The target is a DUF2498 family protein from Vibrio ostreicida.

Target sequence: MNKKQIISKSDLILIANHLIQQHSDYLPDMRADSVSEQNGVVVFKGDCLLDKHGFPSTHTPKAFNIFKYLTLRLSKEFTLQP

Starting nanobody, numbered sequentially along the chain: EVQLVESGGGTVQPGGSLRLSCEVSGTISSIYEMGWDRQAPGKQRELVATIRSDGTTNYADSVKGRFAISRDKDKNTVYLEMNNLKPEDTAVYYCDVAQIFRRTRRIEHSWGQGTQVTVSS

Predicted structure:
């Protein structure tokens, strides 16, 4: 199975946020808000739950792990429309 | 925007060693994590190793004990020392970096173009 589905950015972000909400490490403010494609992967950006001073909080590692998981997981199935 | 340039790939016999390097350049803010992923022909991309800004490392079970990740903070360079290489380690190895942008409170990930590692008898 090597053929990826072509998808719009907006649709892929919806799928990503659905997966985020189902993830065991989900926290309420955790969202993906953009996606781009680079070097064979779809890369998500979003809130990393920094503390009030702008440093990583105790939640930041979970947010980071989820965003990386999304890239590795969704890059198997999807490529962005040109 | 950042550029990631991998080097150090090549062909080696089983049991051999290679050292991969990745230099990050361009617009660098606060690097939170650097790492290596790999993709073998016909396989899915998989995590190999990561190193966080606090020095914490993580490895895939399949490479634990054989691979070592390290970082030169002064050069924004990450290394992967690969020892006791096996044919199943054959893949394109990709460097990745995650940065934190404090003003926008966001994580941004970037991946390189990859370097080929081939382990063949």
């Amino acid at each position: 199975m090597n053929k990826k589905q072509i998808i719009s950015k907006s649709d892929l972000i919806l799928i990503a946020n659905h997966l985020i909400q189902q993830h065991s490490d989900y926290l309420p403010d955790m969202r993906a808000d953009s996606v781009s494609e680079q070097n064979g992967v779809v890369v998500f950006k979003g809130d990393c739950l920094l503390d009030k001073h702008g440093f990583p909080s105790t939640h930041t590692p979970k947010a980071f792990n989820i965003f990386k998981y999304l890239t590795l997981r969704l890059s198997k199935e999807f490529t962005l429309q040109p | 925007e950042v550029q990631l340039v991998e080097s150090g790939g090549g062909t080696v016999q089983p049991g051999g060693s290679l050292r991969l390097s990745c230099e990050v350049s361009g617009t660098i803010s606060s690097i939170y994590e650097m790492g290596w992923d790999r993709q073998a022909p016909g396989k899915q991309r998989e995590l190999v190793a990561t190193i966080r800004s606090d020095g914490t490392t993580n490895y895939a079970d399949s490479v634990k004990g054989r691979f070592a990740i390290s970082r030169d903070k002064d050069k924004n360079t990450v290394y992967l020392e690969m020892n006791n290489l096996k044919p199943e380690d054959t893949a394109v190895y990709y460097c990745d970096v995650a940065q934190i942008f404090r003003r926008t409170r966001r994580i941004e990930h970037s991946w390189g173009q990859g370097t080929q590692v081939t382990v063949s008898s």

All structures and changes in binding were computed, and none was verified by experiment.

## Round 1

The binder received Y32->L + R102->Q + R105->Y + I107->Y. Y32 had touched target P56 and F64, while the other three had hydrogen-bonded to the target backbone between G46 and G54. Predicted affinity was far lower than for the starting design. The complex could not be modelled reliably, and no single swap could be blamed.

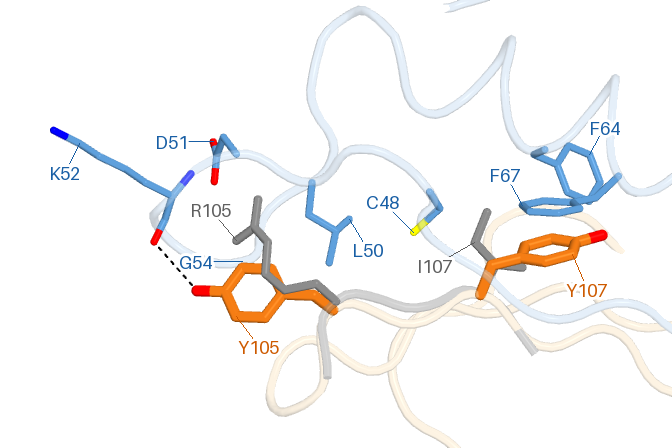
R105->Y + I107->Y near target C48, L50 and F64, with old side chains gray, new ones orange and target residues blue. Here and below, any dashes link polar atoms that lie close in one sampled model; only those that persist from model to model count as bonds in the text.

## Round 2

A98->Y + R105->Q + R106->Y + S110->L altered the binder's CDR3 loop. A98 had contacted target F64, R105 had bonded to the backbone around L50, R106 had formed a salt bridge with D33, and S110 had grazed Q38. The variant scored below the starting design. Its placement on the target was too uncertain to suggest a cause.

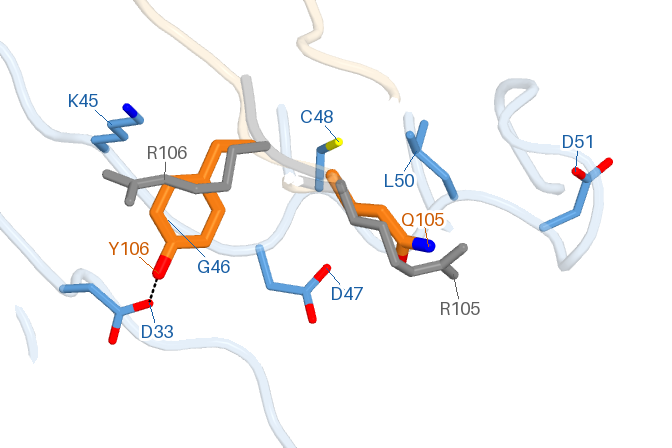
R105->Q + R106->Y beside target D33, K45, C48 and L50.

## Round 3

H109->L replaced a CDR3 histidine that rested against target F64. Predicted affinity was essentially unchanged, and the swap was not kept. Leucine also reached F67 and K68 on the target helix, but binder R106 now lay near the like-charged target K45, which may have offset any benefit.

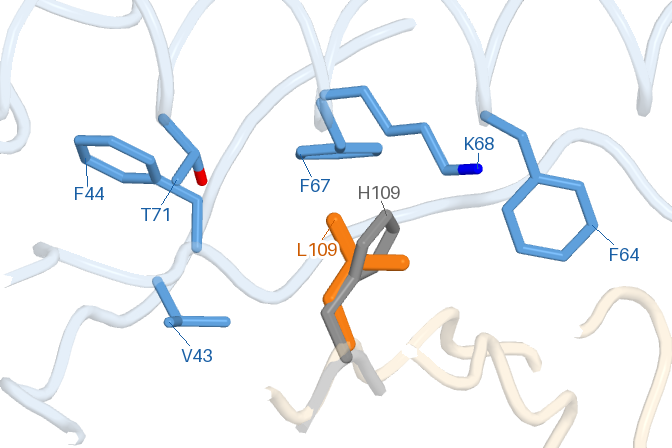
H109->L among target V43, F64, F67 and K68.

## Round 4

The next combination was R52->N + R105->G + R106->D + H109->F. In CDR2, R52 had hydrogen-bonded to target N65, while the CDR3 residues had contacted target L50, D33 and F64, respectively, among others. The predicted effect was negative, leaving the starting design in place. No dependable binding geometry emerged to separate the swaps' contributions.

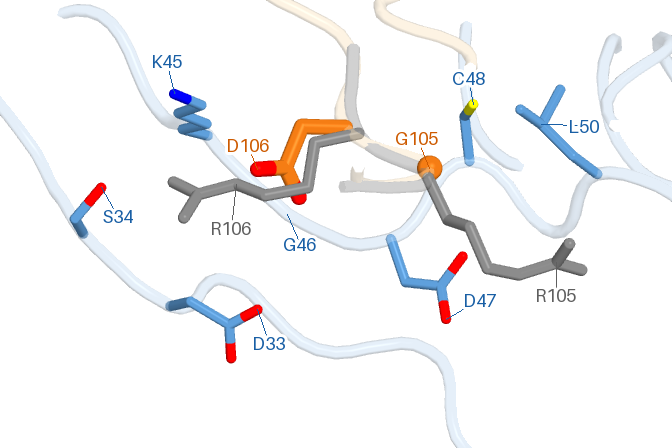
R105->G + R106->D near target D33, K45, D47 and L50.

## Round 5

R106->D + H109->L changed the arginine that paired with target D33 and lay against K45, and the histidine beside target F64. Predicted affinity was higher, making this the best design so far.

Binder L109 touched target F64, K68 and T71, D106 lay against target K45, and R105 gained a salt bridge to target D47. Since H109->L alone had been neutral, the aspartate probably mattered, alone or with the leucine. It may have suited the nearby lysine better than arginine did, despite approaching the negative target D33.

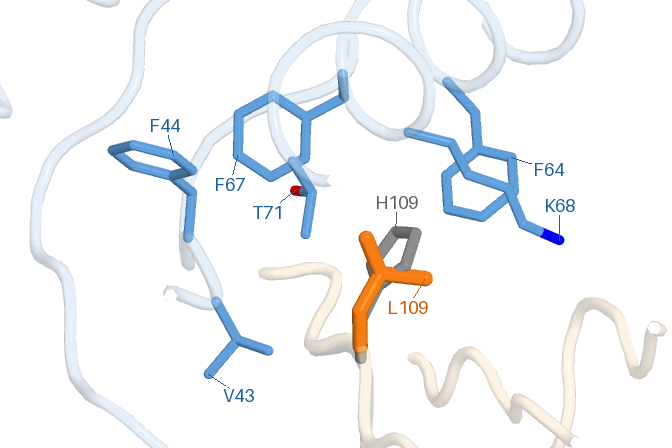
H109->L with target F64, K68 and T71.

## Round 6

L109->F enlarged the binder side chain contacting target F64, K68 and T71. It scored below the best design so far. The ring met target V43, F64 and F67, but the R105 salt bridge to target D47 and the I107 contact with target L50 disappeared. Accommodating it may have displaced other parts of CDR3.

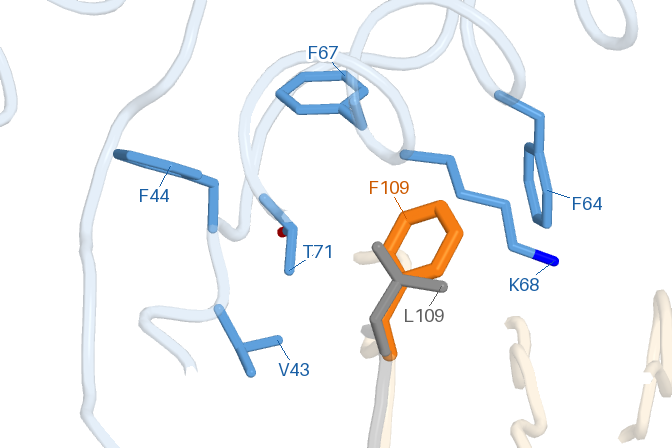
L109->F among target V43, F64, F67 and T71.

## Round 7

In CDR1, Y32->R replaced a tyrosine lying against target P56, T60 and F64. The predicted effect was strongly negative. Arginine still reached P56 and F64 but not T60, and binder R52 lost its hydrogen bond to target N65. This largely nonpolar patch probably suited an aromatic ring better than a flexible, charged chain.

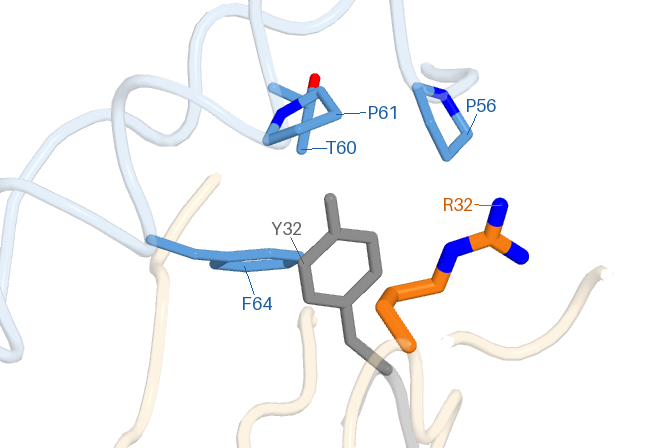
Y32->R beside target P56, T60, P61 and F64.

## Round 8

R102->Y changed a CDR3 arginine that bonded to the backbone of target H53 and touched G54 and F55. Predicted affinity was much lower. Tyrosine contacted target L50 instead, while binder I107 lost L50 and R105 lost its salt bridge. The ring may have disturbed the neighboring contacts in this version of the loop.

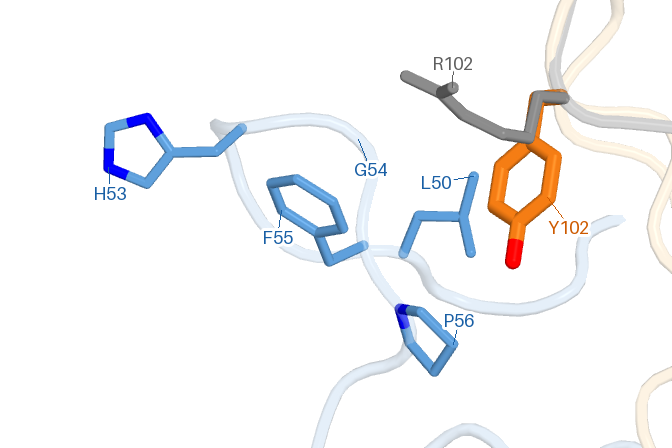
R102->Y near target L50, H53, G54 and F55.

## Round 9

E33->W replaced a CDR1 glutamate that touched target F64 and formed a salt bridge with K68. The variant scored far below the best design so far. Tryptophan contacted target F64 and N65, and binder R52 lost its bond to N65. Binder D37 paired with target K68, but apparently could not compensate for the lost polar interactions.

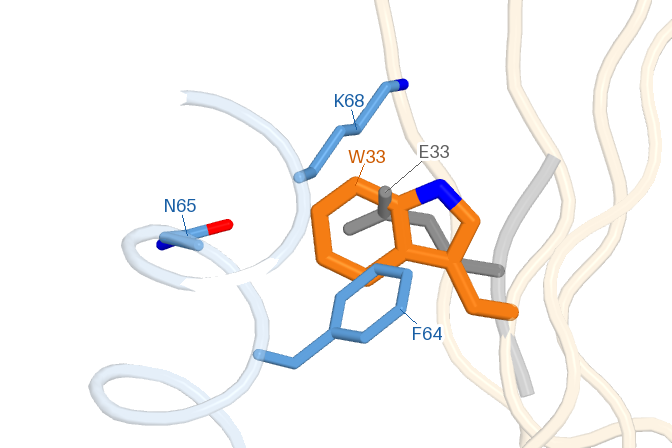
E33->W with target F64, N65 and K68.

## Round 10

A98->G removed a CDR3 methyl group that sat against target F64. The predicted effect was positive, and the swap was carried forward. Glycine hardly met F64, but binder I100 now reached that ring and target C48, giving up P56. The vacated space or added backbone freedom may have let the loop settle around F64.

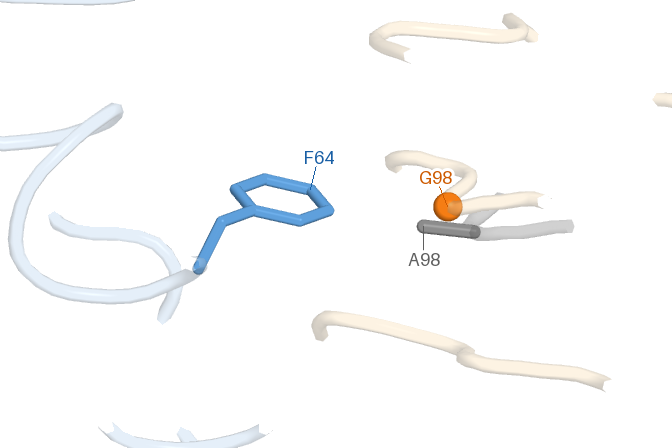
A98->G next to target F64.

## Round 11

L109->D was applied where the binder's leucine touched target F64, F67 and K68. Predicted affinity was lower than for the best design so far. Aspartate made only glancing contacts, with no salt bridge to K68. Losing hydrophobic surface and placing a charge beside aromatic rings were the likely costs.

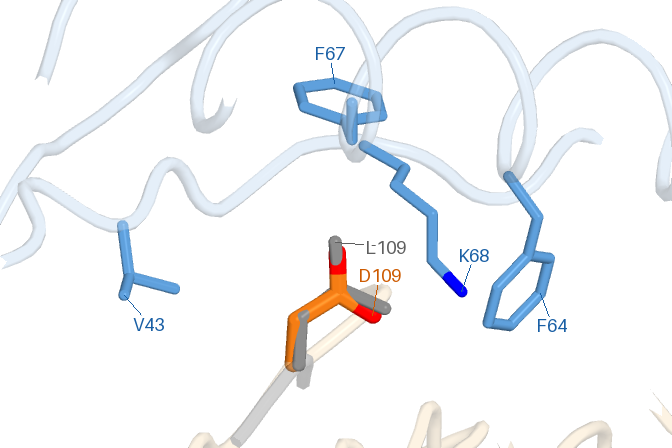
L109->D among target V43, F64, F67 and K68.

## Round 12

R105->T shortened a CDR3 residue that bonded to the backbone of target C48, L50 and D51. The variant scored about level with the best design so far and was set aside. Threonine kept the backbone pairing with C48, touched L50 and hydrogen-bonded to target D47, suggesting that the arginine side chain was replaceable.

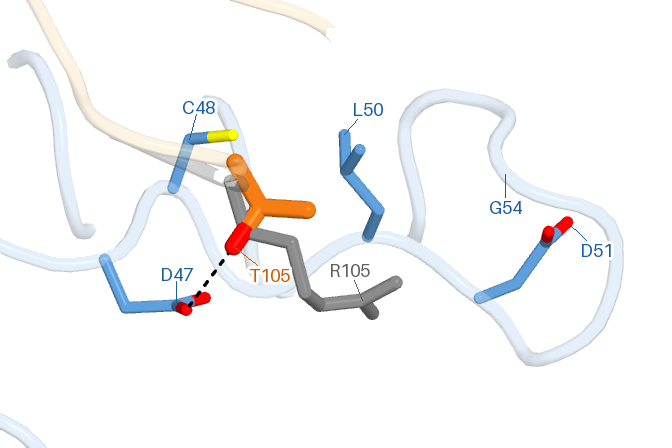
R105->T beside target D47, C48, L50 and D51.

## Round 13

L109->F was tried again, now alongside binder G98, with the leucine contacting target F64, F67 and K68. Predicted affinity was higher, and phenylalanine was retained.

The ring touched the same residues, while framework D37, G42 and R45 gained contacts with target L72, K76 and V41, respectively. Only A98->G distinguished this background from that of round 6, so glycine probably provided room or flexibility for the larger side chain.

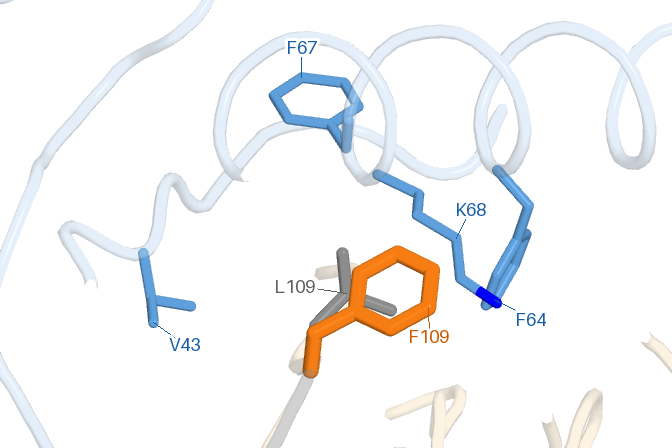
L109->F with target V43, F64, F67 and K68.

## Round 14

This round combined S30->D + F101->Y + E108->R + S110->Y. Binder S30 and F101 had no persistent target contacts, E108 lay against target K45, and S110 brushed target Q38. The variant scored above the best design so far and replaced it.

D30 remained unengaged, Y101 and Y110 only grazed the target, and R108 brought a like charge near target K45. These contacts did not explain the gain, and no swap could be singled out. Elsewhere, binder Y32 and E33 regained target P61 and F64, and the F109 backbone bonded to target Q38.

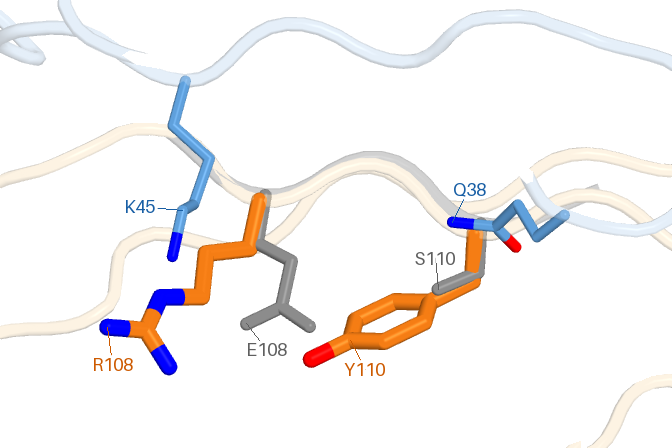
E108->R + S110->Y near target Q38 and K45.

## Round 15

R102->Y was repeated, with the binder's arginine now holding only the backbone of target G54. The predicted effect was neutral, and arginine stayed. Tyrosine again touched target L50. The contrast with round 8 may reflect the arginine's smaller role in the remodelled loop, which left less to lose.

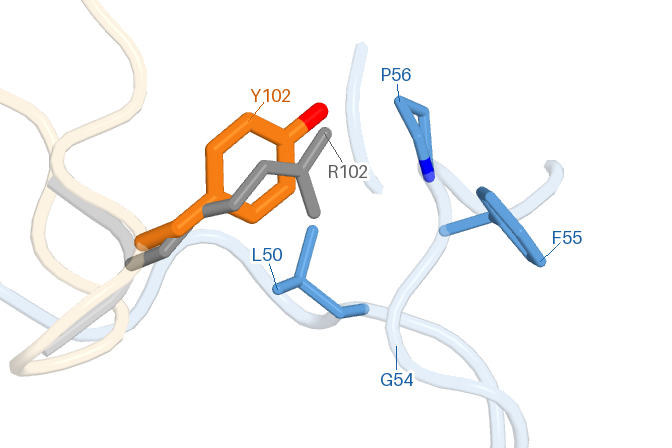
R102->Y beside target L50, G54, F55 and P56.

## Round 16

D96->E lengthened a CDR3 side chain that formed a salt bridge with target K68. Lower predicted affinity followed. The bridge survived, but binder E33, G42 and R52 lost interactions with target F64, K76 and P61, respectively. The extra methylene may have nudged the binder out of position.

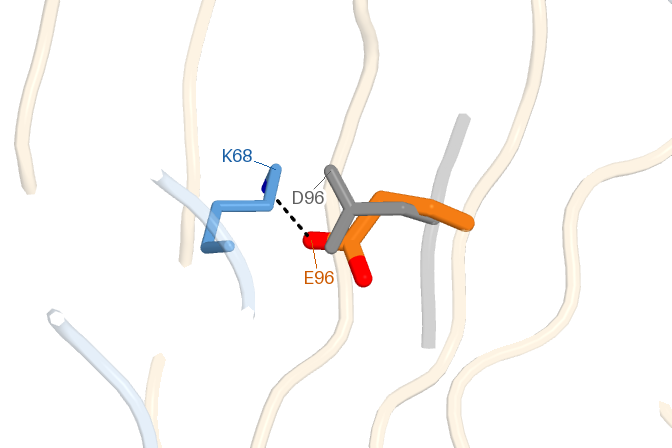
D96->E next to target K68.

## Round 17

CDR3 received G98->W + D106->T + I107->F + F109->L. G98 had skimmed target F64, D106 had touched target G46, and I107 and F109 had both contacted target F64 and F67. This set scored below the best design so far.

W98 reached target F64, K68 and T71, leaving L109 with only target V43, and F107 lacked isoleucine's backbone bond to target G46. Crowding around F64 was plausible, although the swaps were not separated.

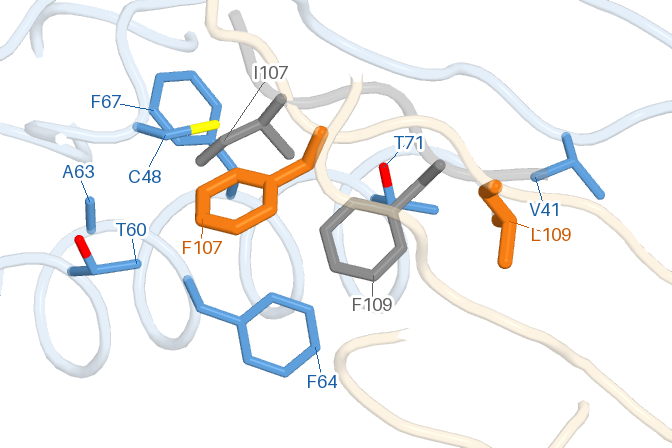
I107->F + F109->L among target C48, A63, F64 and F67.

## Round 18

F109->S removed the binder ring that lay against target F64, F67 and K68. The predicted effect was negative. Serine preserved the backbone hydrogen bond to target Q38 but none of the packing. As with aspartate in round 11, a small polar residue appeared unable to fill this hydrophobic site.

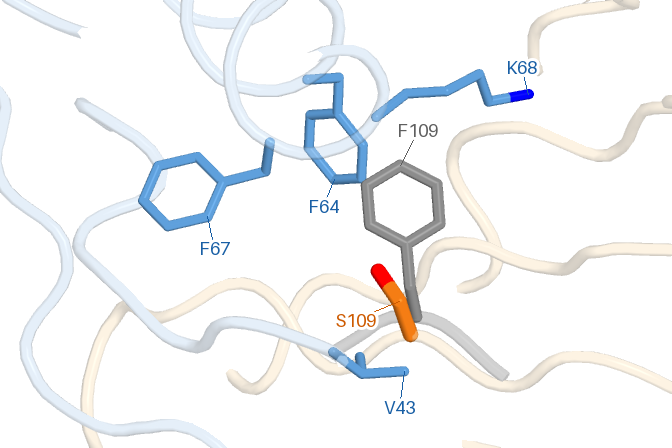
F109->S with target V43, F64, F67 and K68.

## Round 19

R52->I replaced the CDR2 arginine that hydrogen-bonded to target N65 and the backbone of P61. Predicted affinity hardly moved, and the swap was not adopted. Isoleucine made no lasting target contact, so the arginine's bonds probably added little net benefit, perhaps because water could satisfy the same groups.

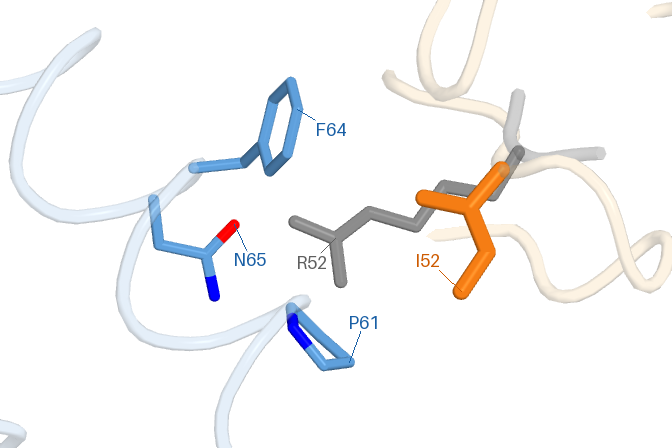
R52->I near target P61, F64 and N65.

## Final design and target preferences

The best design overall came from round 14 and carried S30->D + A98->G + F101->Y + R106->D + E108->R + H109->F + S110->Y. Its predicted affinity was far higher than that of the starting design, and its interface was modelled with confidence.

Final sequence: EVQLVESGGGTVQPGGSLRLSCEVSGTISDIYEMGWDRQAPGKQRELVATIRSDGTTNYADSVKGRFAISRDKDKNTVYLEMNNLKPEDTAVYYCDVGQIYRRTRDIRFYWGQGTQVTVSS

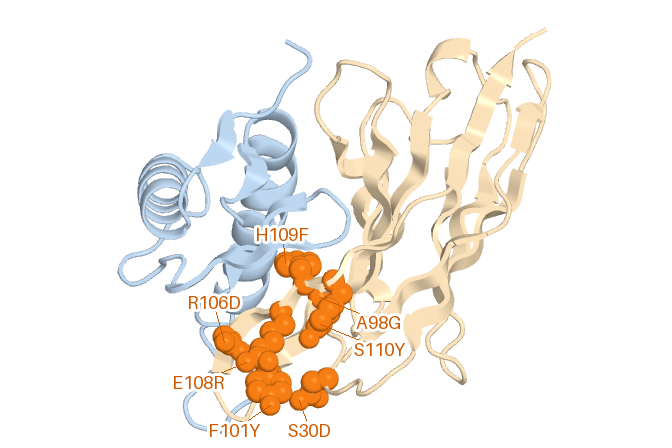
The final complex, with the target pale blue, the binder pale orange and side chains that differ from the start as orange spheres.

The predictions favored a binder that surrounded target F64 with nonpolar side chains: an aromatic Y32, aliphatic I100 and I107, and F109. Phenylalanine was preferred to leucine at 109 only with glycine at 98. Target K68 was best served by the acidic binder pair E33 and D96, with the shorter acid preferred at 96.

The backbones of binder residues 105 and 107 paired with target C48 and G46, and either arginine or threonine served at 105. Aspartate was favored over arginine at 106, at least alongside L109. Framework W111 covered target V41, V43 and T71 but was never varied, whereas binder R52 and R102 each tolerated a swap in the final background.

The predictions argued against small polar residues at binder position 109, arginine at 32 and tryptophan at 33. Bulky residues at 98 and aromatic ones at 107 appeared only in combinations with lower predicted affinity, so the case against them was less direct.